# Designing a nanobody against a Homburgvirus His-Me finger endonuclease

The target is a His-Me finger endonuclease from Homburgvirus, possibly a single domain of it: MAKARDILDAKKWTEIRDFRRYSINRDGEVANNITGHLLKVSFAPRLGYTVKLVDDTSNLQQVVKLADLLARTFVPSVLGATQVVFIDGDKKNLDLNNLEYRL

The starting binder is a nanobody (VHH) of 116 residues: EVKLVESGGGLVQPGGSLRLSCAASGSISSYRIMGWYRQTPGKQRDLVADIFSDGIKSYGDSVKGRFTISRDNTKNTVYLQMNSLKPEDTAVYYCYGYSSDFQAYWGQGTQVTVSS

Folding the sequences together gives this model.
């Protein structure tokens, strides 16, 4: 049986800026780099999918939108834009082509 | 082979102090993060403290203000100064290092017991 770490190593993982204990892949999975475990993903109608991460500097657990993590990691930035929107309006659609920055 | 070796655990009375050390040896030249988790029987490991190579520190809520983490990057060694110890701090303390090669390594653990 492949260990959880071996499975993580087979995928293209990118360390998350400001949350360097964690990595994310293009499928929207988030892993703890220290333990090798995938994080639990929650869904709320107003927020969409979320994960709980410990920030590098604050030492506090934060609820972070999965769409924001995907966009800041894999979607080209737009100068002055910080808002990520779902092009089709569906917060369950995390396809990278459905995410864009908007002023 | 990479080895992380903890030292400094033991039995101490409430209000006392202990200093844990963990030295990493082997082929890894640097660690992005070094730190400590602890585990009580029947529970998952909890973050106690860790420190990034750039000096950013994090502490678990239950140890803030009582524990101090530090590291010596030239020796790949991390230290945990534990003051004002409480019975609730009783646990096995595990050192870990997250290497420059993006691999996590764990020590064997050292027992800390706080009891009168």
């Amino acid at each position: 049986m492949a260990k959880a770490r071996d499975i993580l190593d087979a995928k293209k993982w990118t360390e998350i800026r400001d949350f360097r204990r964690y990595s994310i892949n293009r499928d929207g999975e988030v892993a703890n780099n220290i333990t090798g475990h995938l994080l639990k993903v929650s869904f709320a109608p107003r927020l969409g999918y979320t994960v709980k991460l410990v920030d590098d500097t604050s030492n506090l657990q934060q609820v972070v939108k999965l769409a924001d993590l995907l966009a800041r990691t894999f979607v080209p930035s737009v100068l002055g834009a910080t808002q990520v929107v779902f092009i089709d309006g569906d917060k369950k659609n995390l396809d990278l082509n459905n995410l864009e920055y908007r002023l | 082979e990479v080895k992380l070796v903890e030292s400094g655990g033991g039995l101490v009375q409430p209000g006392g102090s202990l200093r844990l050390s963990c030295a990493a040896s082997g082929s890894i030249s640097s660690y992005r993060i070094m730190g400590w988790y602890r585990q009580t029987p029947g529970k998952q490991r909890d973050l106690v403290a860790d420190i990034f190579s750039d000096g950013i520190k994090s502490y678990g809520d239950s140890v803030k203000g009582r524990f101090t983490i530090s590291r010596d990057n030239t020796k790949n060694t991390v230290y945990l100064q534990m003051n004002s110890l409480k019975p609730e701090d009783t646990a096995v303390y595990y050192c870990y290092g997250y290497s420059s090669d993006f691999q996590a390594y764990w020590g064997q653990g050292t027992q800390v017991t706080v009891s009168s």

The site lies mostly on target loops, comprising Trp13 to Glu15, Arg20, Arg21, Asn33 to Thr35, Asp56 and Thr57, with Asn32 and Asn59 in strands. At the start, the binder's CDR1 pairs with target Glu15, CDR2 faces the two arginines, and CDR3 and the framework gather around target Ile34. Residues are numbered sequentially along each chain, not by an antibody scheme.

Every structure and outcome here is computed, and none is measured. Each variant is built on the running best and compared with it.

## 1. Position 104

The first variant changes alanine 104 to leucine in CDR3, where the alanine packs against target Ile34. Predicted binding is weaker, and the starting design remains the running best. No reliable bound structure emerges. Binder Tyr37, Tyr96, Tyr98 and Trp106 already surround Ile34, so there may be too little room for a larger side chain.

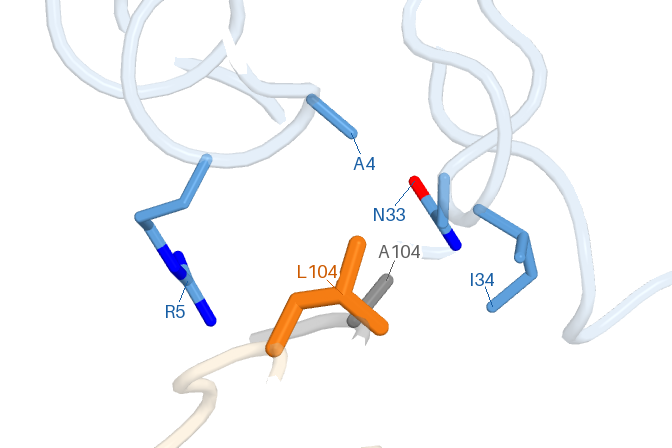
Alanine 104 to leucine near target Arg5, Asn33 and Ile34, with the old side chain gray, the new one orange and target residues blue. The close-ups each come from a single predicted structure, whose polar contacts are dashed; a bond that most other predictions lack is treated as absent in the text.

## 2. Position 58

In CDR2, the change is serine 58 to glycine, removing a side chain at a position that hydrogen-bonds to target Arg21. Predicted binding is stronger, and Gly58 is carried forward. The glycine only grazes target Arg21 and Asn59, so the contacts do not explain the gain. Its flexible backbone may let CDR2 settle more comfortably.

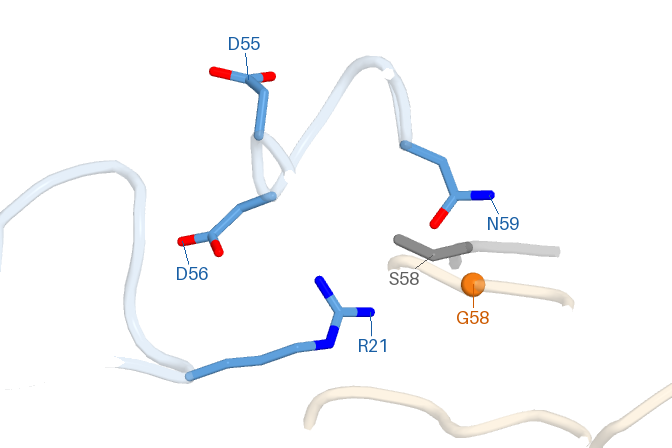
Serine 58 to glycine beside target Arg21, Asp56 and Asn59.

## 3. Position 102

This variant takes phenylalanine 102 to histidine in CDR3. In the running best, the phenylalanine makes only glancing contact with target Arg5 and Glu15. Predicted binding is essentially unchanged, and the change is not kept. His102 just brushes Glu15, while binder Tyr98 loses its hydrogen bond to target Asn33. Neither ring appears to contribute much at position 102.

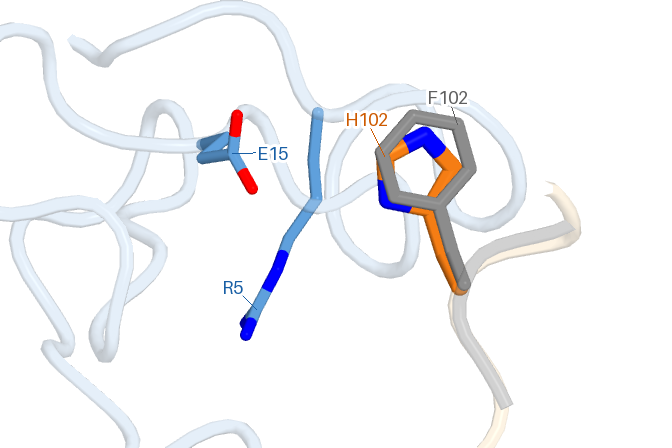
Phenylalanine 102 to histidine near target Arg5 and Glu15.

## 4. Positions 32, 54 and 102

Three changes come together: arginine 32 to lysine, aspartate 54 to glutamate and phenylalanine 102 to arginine. Binder Arg32 forms a salt bridge with target Glu15, Asp54 forms one with target Arg20, and Phe102 lightly touches target Arg5 and Glu15. The set leaves predicted binding about the same, so the running best stands.

Both salt bridges survive. Arg102 makes hydrogen bonds involving the backbone with target Arg5 and Trp13. Binder Tyr98 gains a hydrogen bond to Glu15 but stops packing on target Ile34, so gains and losses may cancel.

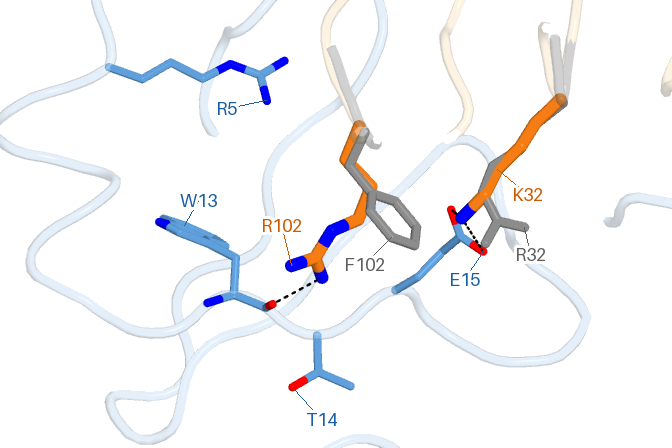
Phenylalanine 102 to arginine and arginine 32 to lysine, with target Arg5, Trp13, Thr14 and Glu15.

## 5. Position 98

Here the change is tyrosine 98 to arginine. This CDR3 tyrosine hydrogen-bonds to target Asn33 and packs against both Asn33 and Ile34. Predicted binding is much weaker, and Tyr98 stays. The complex cannot be modelled with confidence. A flexible, charged side chain is probably a poor substitute for a broad ring lying against isoleucine.

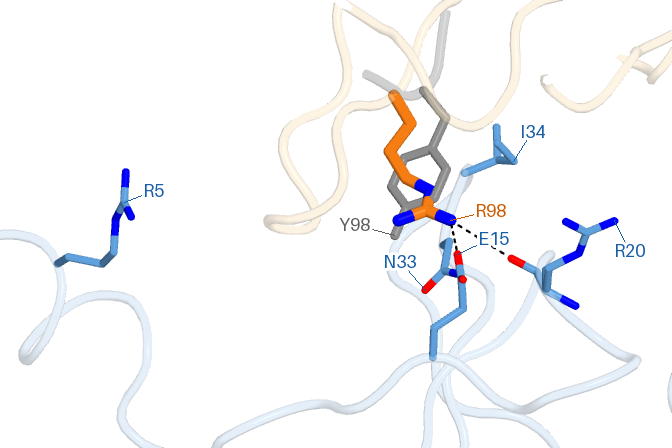
Tyrosine 98 to arginine among target Glu15, Asn33 and Ile34.

## 6. Position 56

The next variant changes isoleucine 56 to tyrosine in CDR2, where the isoleucine skims target Arg20, Asp56 and Thr57. There is no clear difference in predicted binding, and the running best is retained. Tyr56 reaches far enough to pack against Thr57, but that contact alone seems insufficient to matter.

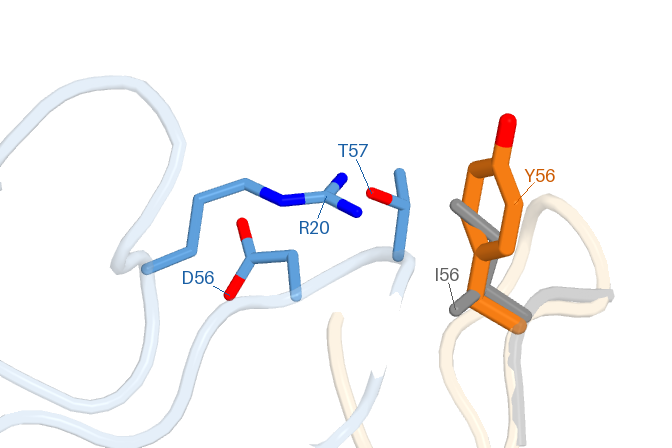
Isoleucine 56 to tyrosine beside target Arg20, Asp56 and Thr57.

## 7. Position 102

The change is phenylalanine 102 to glutamate, again replacing a ring in slight contact with target Arg5 and Glu15. Predicted binding holds roughly steady, and the glutamate is not adopted. It sits close to the like-charged Glu15, and binder Tyr98 loses its hydrogen bond to target Asn33. Tolerance of this pairing suggests that position 102 is peripheral, perhaps with solvent screening the charges.

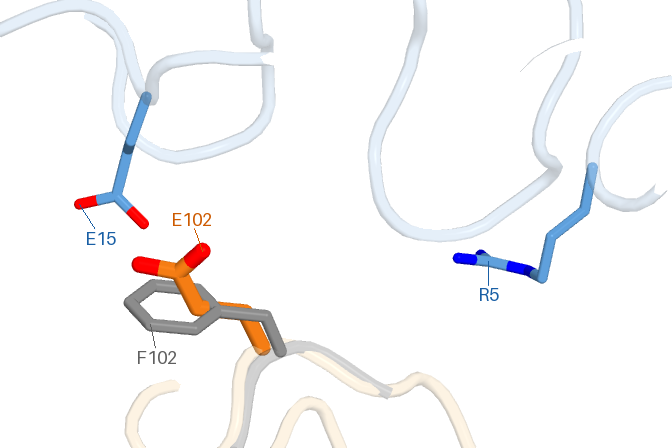
Phenylalanine 102 to glutamate near target Arg5 and Glu15.

## 8. Positions 54, 56 and 102

This variant combines aspartate 54 to glutamate, isoleucine 56 to tyrosine and phenylalanine 102 to arginine. Binder Asp54 pairs with target Arg20, while Ile56 and Phe102 have only marginal contacts. Predicted binding is improved, and all three changes enter the running best.

Glu54 keeps the salt bridge, Tyr56 packs on target Asp56 and Thr57, and Arg102 packs on target Glu15. Binder Tyr98 gains a hydrogen bond to Glu15, while binder Tyr59 loses its backbone hydrogen bond to target Asn59. Each change has appeared before without benefit, so the gain probably depends on the combination.

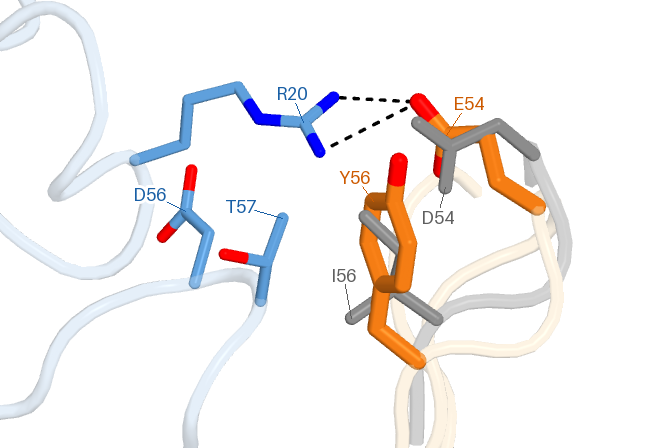
Isoleucine 56 to tyrosine and aspartate 54 to glutamate, with target Arg20, Asp56 and Thr57.

## 9. Position 32

In CDR1, the single change is arginine 32 to lysine, at the salt bridge with target Glu15. Stronger binding is predicted, and Lys32 is carried forward. The salt bridge persists, so the contacts offer no clear explanation. The smaller lysine may fit better now that binder Tyr98 and Arg102 also meet Glu15. This design differs from variant 4 only by Tyr56, which suggests that the tyrosine helps in this setting.

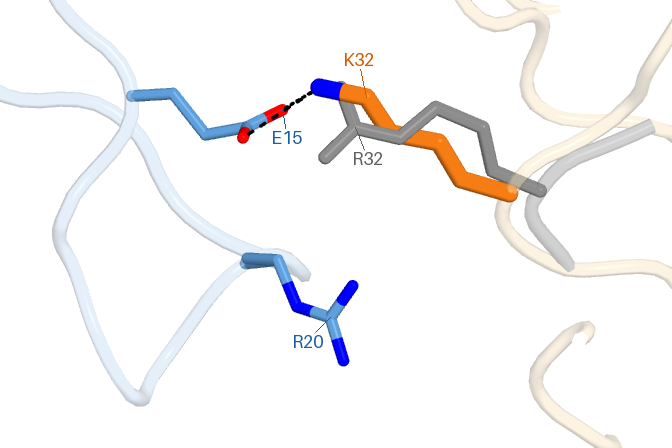
Arginine 32 to lysine near target Glu15 and Arg20.

## 10. Positions 54, 56 and 57

The changes are glutamate 54 to aspartate, tyrosine 56 to isoleucine and lysine 57 to leucine. Binder Glu54 pairs with target Arg20, Tyr56 packs on target Asp56 and Thr57, and Lys57 grazes target Asn59. Predicted binding is sharply reduced, and none of the three is kept.

Asp54 retains the salt bridge, but Ile56 packs only on Asp56, and Leu57 makes just faint contacts. Farther away, binder Arg102 stops packing on target Glu15, and binder Trp106 loses a hydrogen bond to the backbone of target Ile34. The whole binder may have shifted, though no single change can be blamed.

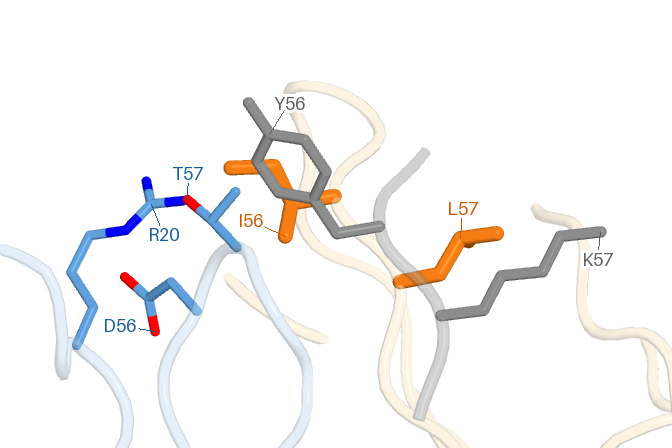
Tyrosine 56 to isoleucine and lysine 57 to leucine, with target Arg20, Asp56 and Thr57.

## 11. Position 52

This variant changes phenylalanine 52 to histidine in CDR2. The phenylalanine packs against target Arg20, Arg21 and Asp56. Predicted binding is far weaker, so Phe52 remains. No dependable binding arrangement is found. A phenyl ring suits the flat charged groups and aliphatic stems of arginines, and the smaller, more polar histidine probably serves them less well.

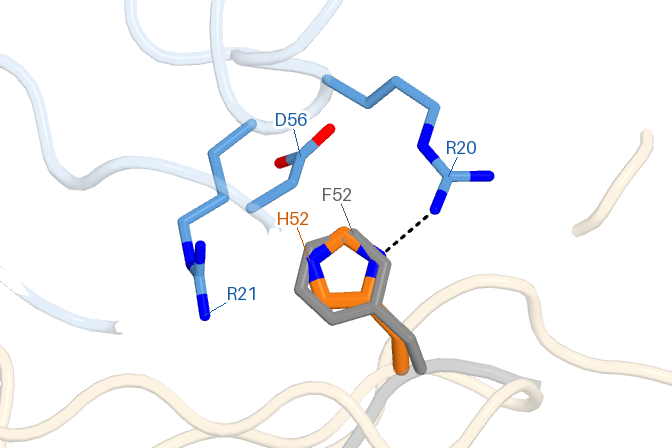
Phenylalanine 52 to histidine among target Arg20, Arg21 and Asp56.

## 12. Position 98

The change is tyrosine 98 to histidine. By now the tyrosine hydrogen-bonds to target Glu15 and Asn33 and packs against both, as well as Ile34. The result is a large reduction in predicted binding, and the running best stands.

His98 still packs on Asn33 and Ile34 but makes neither hydrogen bond. Binder Arg102 moves from target Glu15 to Trp13, and binder Trp106 loses its bond to the Ile34 backbone. The shorter ring apparently cannot span the same distance.

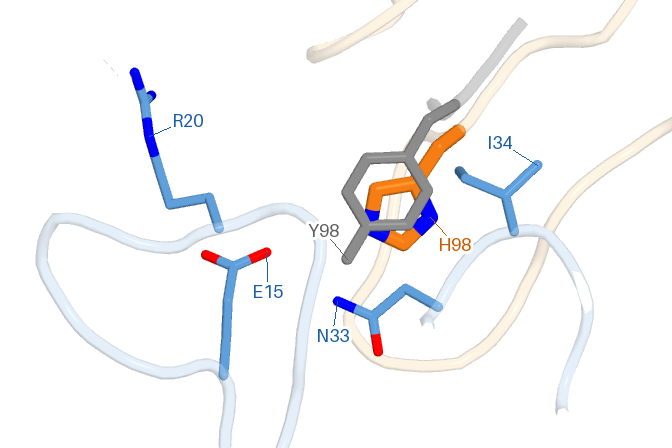
Tyrosine 98 to histidine near target Glu15, Asn33 and Ile34.

## 13. Positions 32, 50 and 54

This variant brings together lysine 32 to arginine, aspartate 50 to serine and glutamate 54 to aspartate. The old residues form salt bridges with target Glu15, Arg21 and Arg20, respectively. Predicted binding is much weaker, and the set is dropped. The modelling yields no trustworthy complex. Arg32 and Asp54 both form salt bridges in earlier designs, making the lost charge at position 50 the main suspect, although this variant does not isolate it.

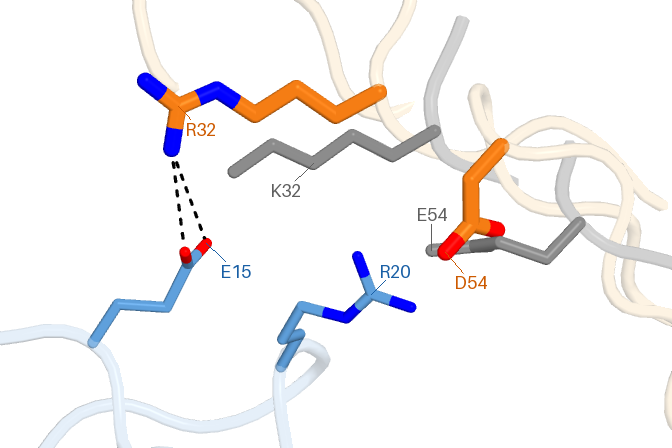
Lysine 32 to arginine and glutamate 54 to aspartate, with target Glu15 and Arg20.

## 14. Position 50

The lone change is aspartate 50 to asparagine in CDR2, where the aspartate forms a salt bridge with target Arg21. Predicted binding is greatly reduced, and Asp50 stays.

Asn50 still hydrogen-bonds to Arg21, and binder Arg102 gains a hydrogen bond to the backbone of target Trp13. However, binder Tyr56 no longer packs on target Asp56, and binder Trp106 loses its bond to the target Ile34 backbone. Since asparagine nearly matches aspartate in shape, the negative charge is likely what matters.

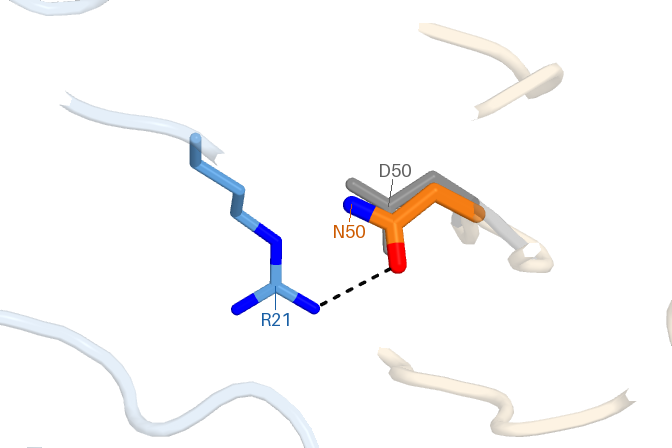
Aspartate 50 to asparagine beside target Arg21.

## 15. Position 98

Here the change is tyrosine 98 to lysine, replacing the ring that links target Glu15, Asn33 and Ile34. Predicted binding is weaker, and the tyrosine is retained.

Lys98 forms a salt bridge with Glu15 and packs on Asn33, but leaves Ile34. Binder Tyr37, Tyr56 and Arg102 also lose their packing on target Ile34, Asp56 and Glu15, respectively. The new ion pair seems not to repay these losses. Together with arginine and histidine, this suggests that the position needs tyrosine's combination of ring and reach.

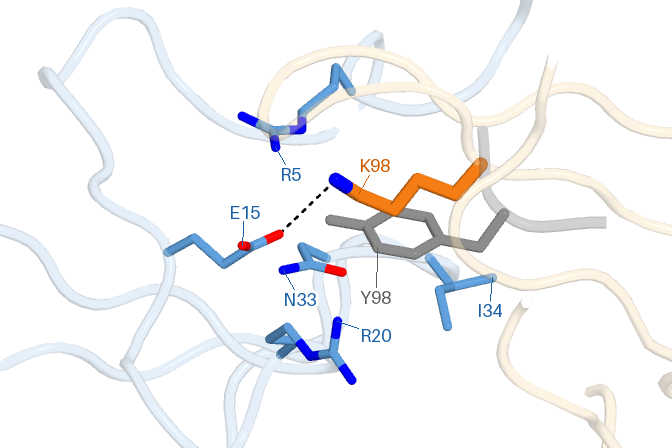
Tyrosine 98 to lysine among target Glu15, Asn33 and Ile34.

## 16. Position 52

This variant takes phenylalanine 52 to lysine, removing the ring that rests on target Arg20, Arg21 and Asp56. Far weaker binding is predicted, and the running best is unchanged. The binder cannot be confidently placed on the target. As with histidine, the phenyl surface is gone, and lysine would also put a positive charge beside two arginines.

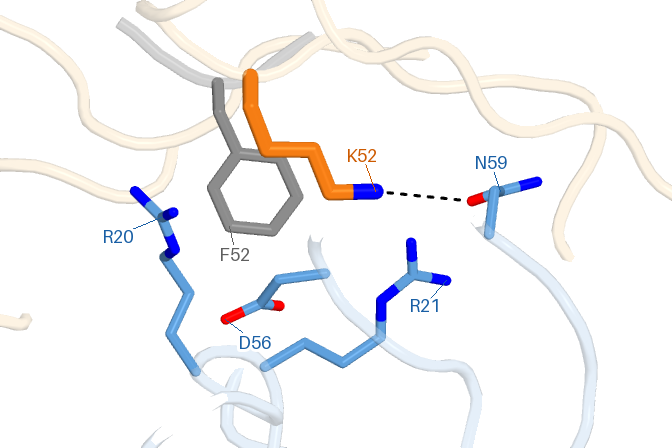
Phenylalanine 52 to lysine near target Arg20, Arg21 and Asp56.

## The resulting design

The best design overall is variant 9: EVKLVESGGGLVQPGGSLRLSCAASGSISSYKIMGWYRQTPGKQRDLVADIFSEGYKGYGDSVKGRFTISRDNTKNTVYLQMNSLKPEDTAVYYCYGYSSDRQAYWGQGTQVTVSS

It carries five changes from the start: arginine 32 to lysine, aspartate 54 to glutamate, isoleucine 56 to tyrosine, serine 58 to glycine and phenylalanine 102 to arginine. Its predicted binding is much stronger than that of the starting design, and its interface is modelled with confidence.

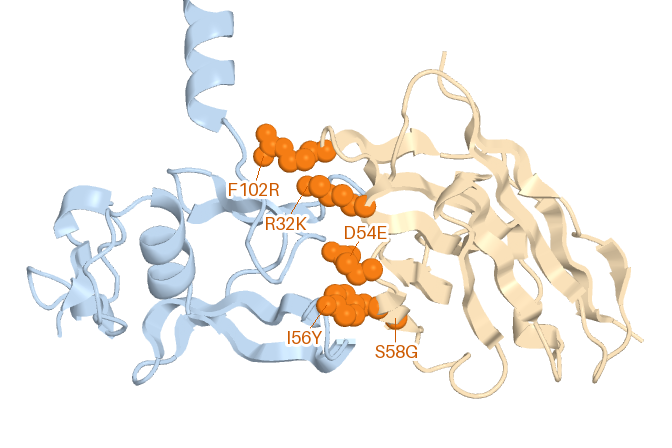
The whole final complex, with the target pale blue, the binder pale orange and side chains that differ from the start as orange spheres.

## What this target wants

At target Arg20 and Arg21, the predictions favor acids flanking a nonpolar aromatic ring. Binder Asp50 pairs with Arg21, Glu54 pairs with Arg20, and Phe52 packs on both, with binder Ile33 also against Arg21. Nearby, they favor glycine at position 58 and, alongside the other retained changes, tyrosine at 56.

Around target Ile34, the favored surface is aromatic, formed by binder Tyr37, Tyr96, Tyr98 and Trp106, with a small residue at 104. Tyr98 also hydrogen-bonds to target Asn33 and Glu15. Glu15 pairs with a positive side chain at binder position 32, where lysine is preferred in the final setting. Position 102 appears tolerant, and its arginine has support only as part of a combination.

The predictions argue against neutralizing Asp50, replacing Phe52 or Tyr98 with histidine or a basic residue, and enlarging Ala104 to leucine. They also suggest that a new salt bridge is a poor trade for established packing, and that changes with no effect in one setting can help in another.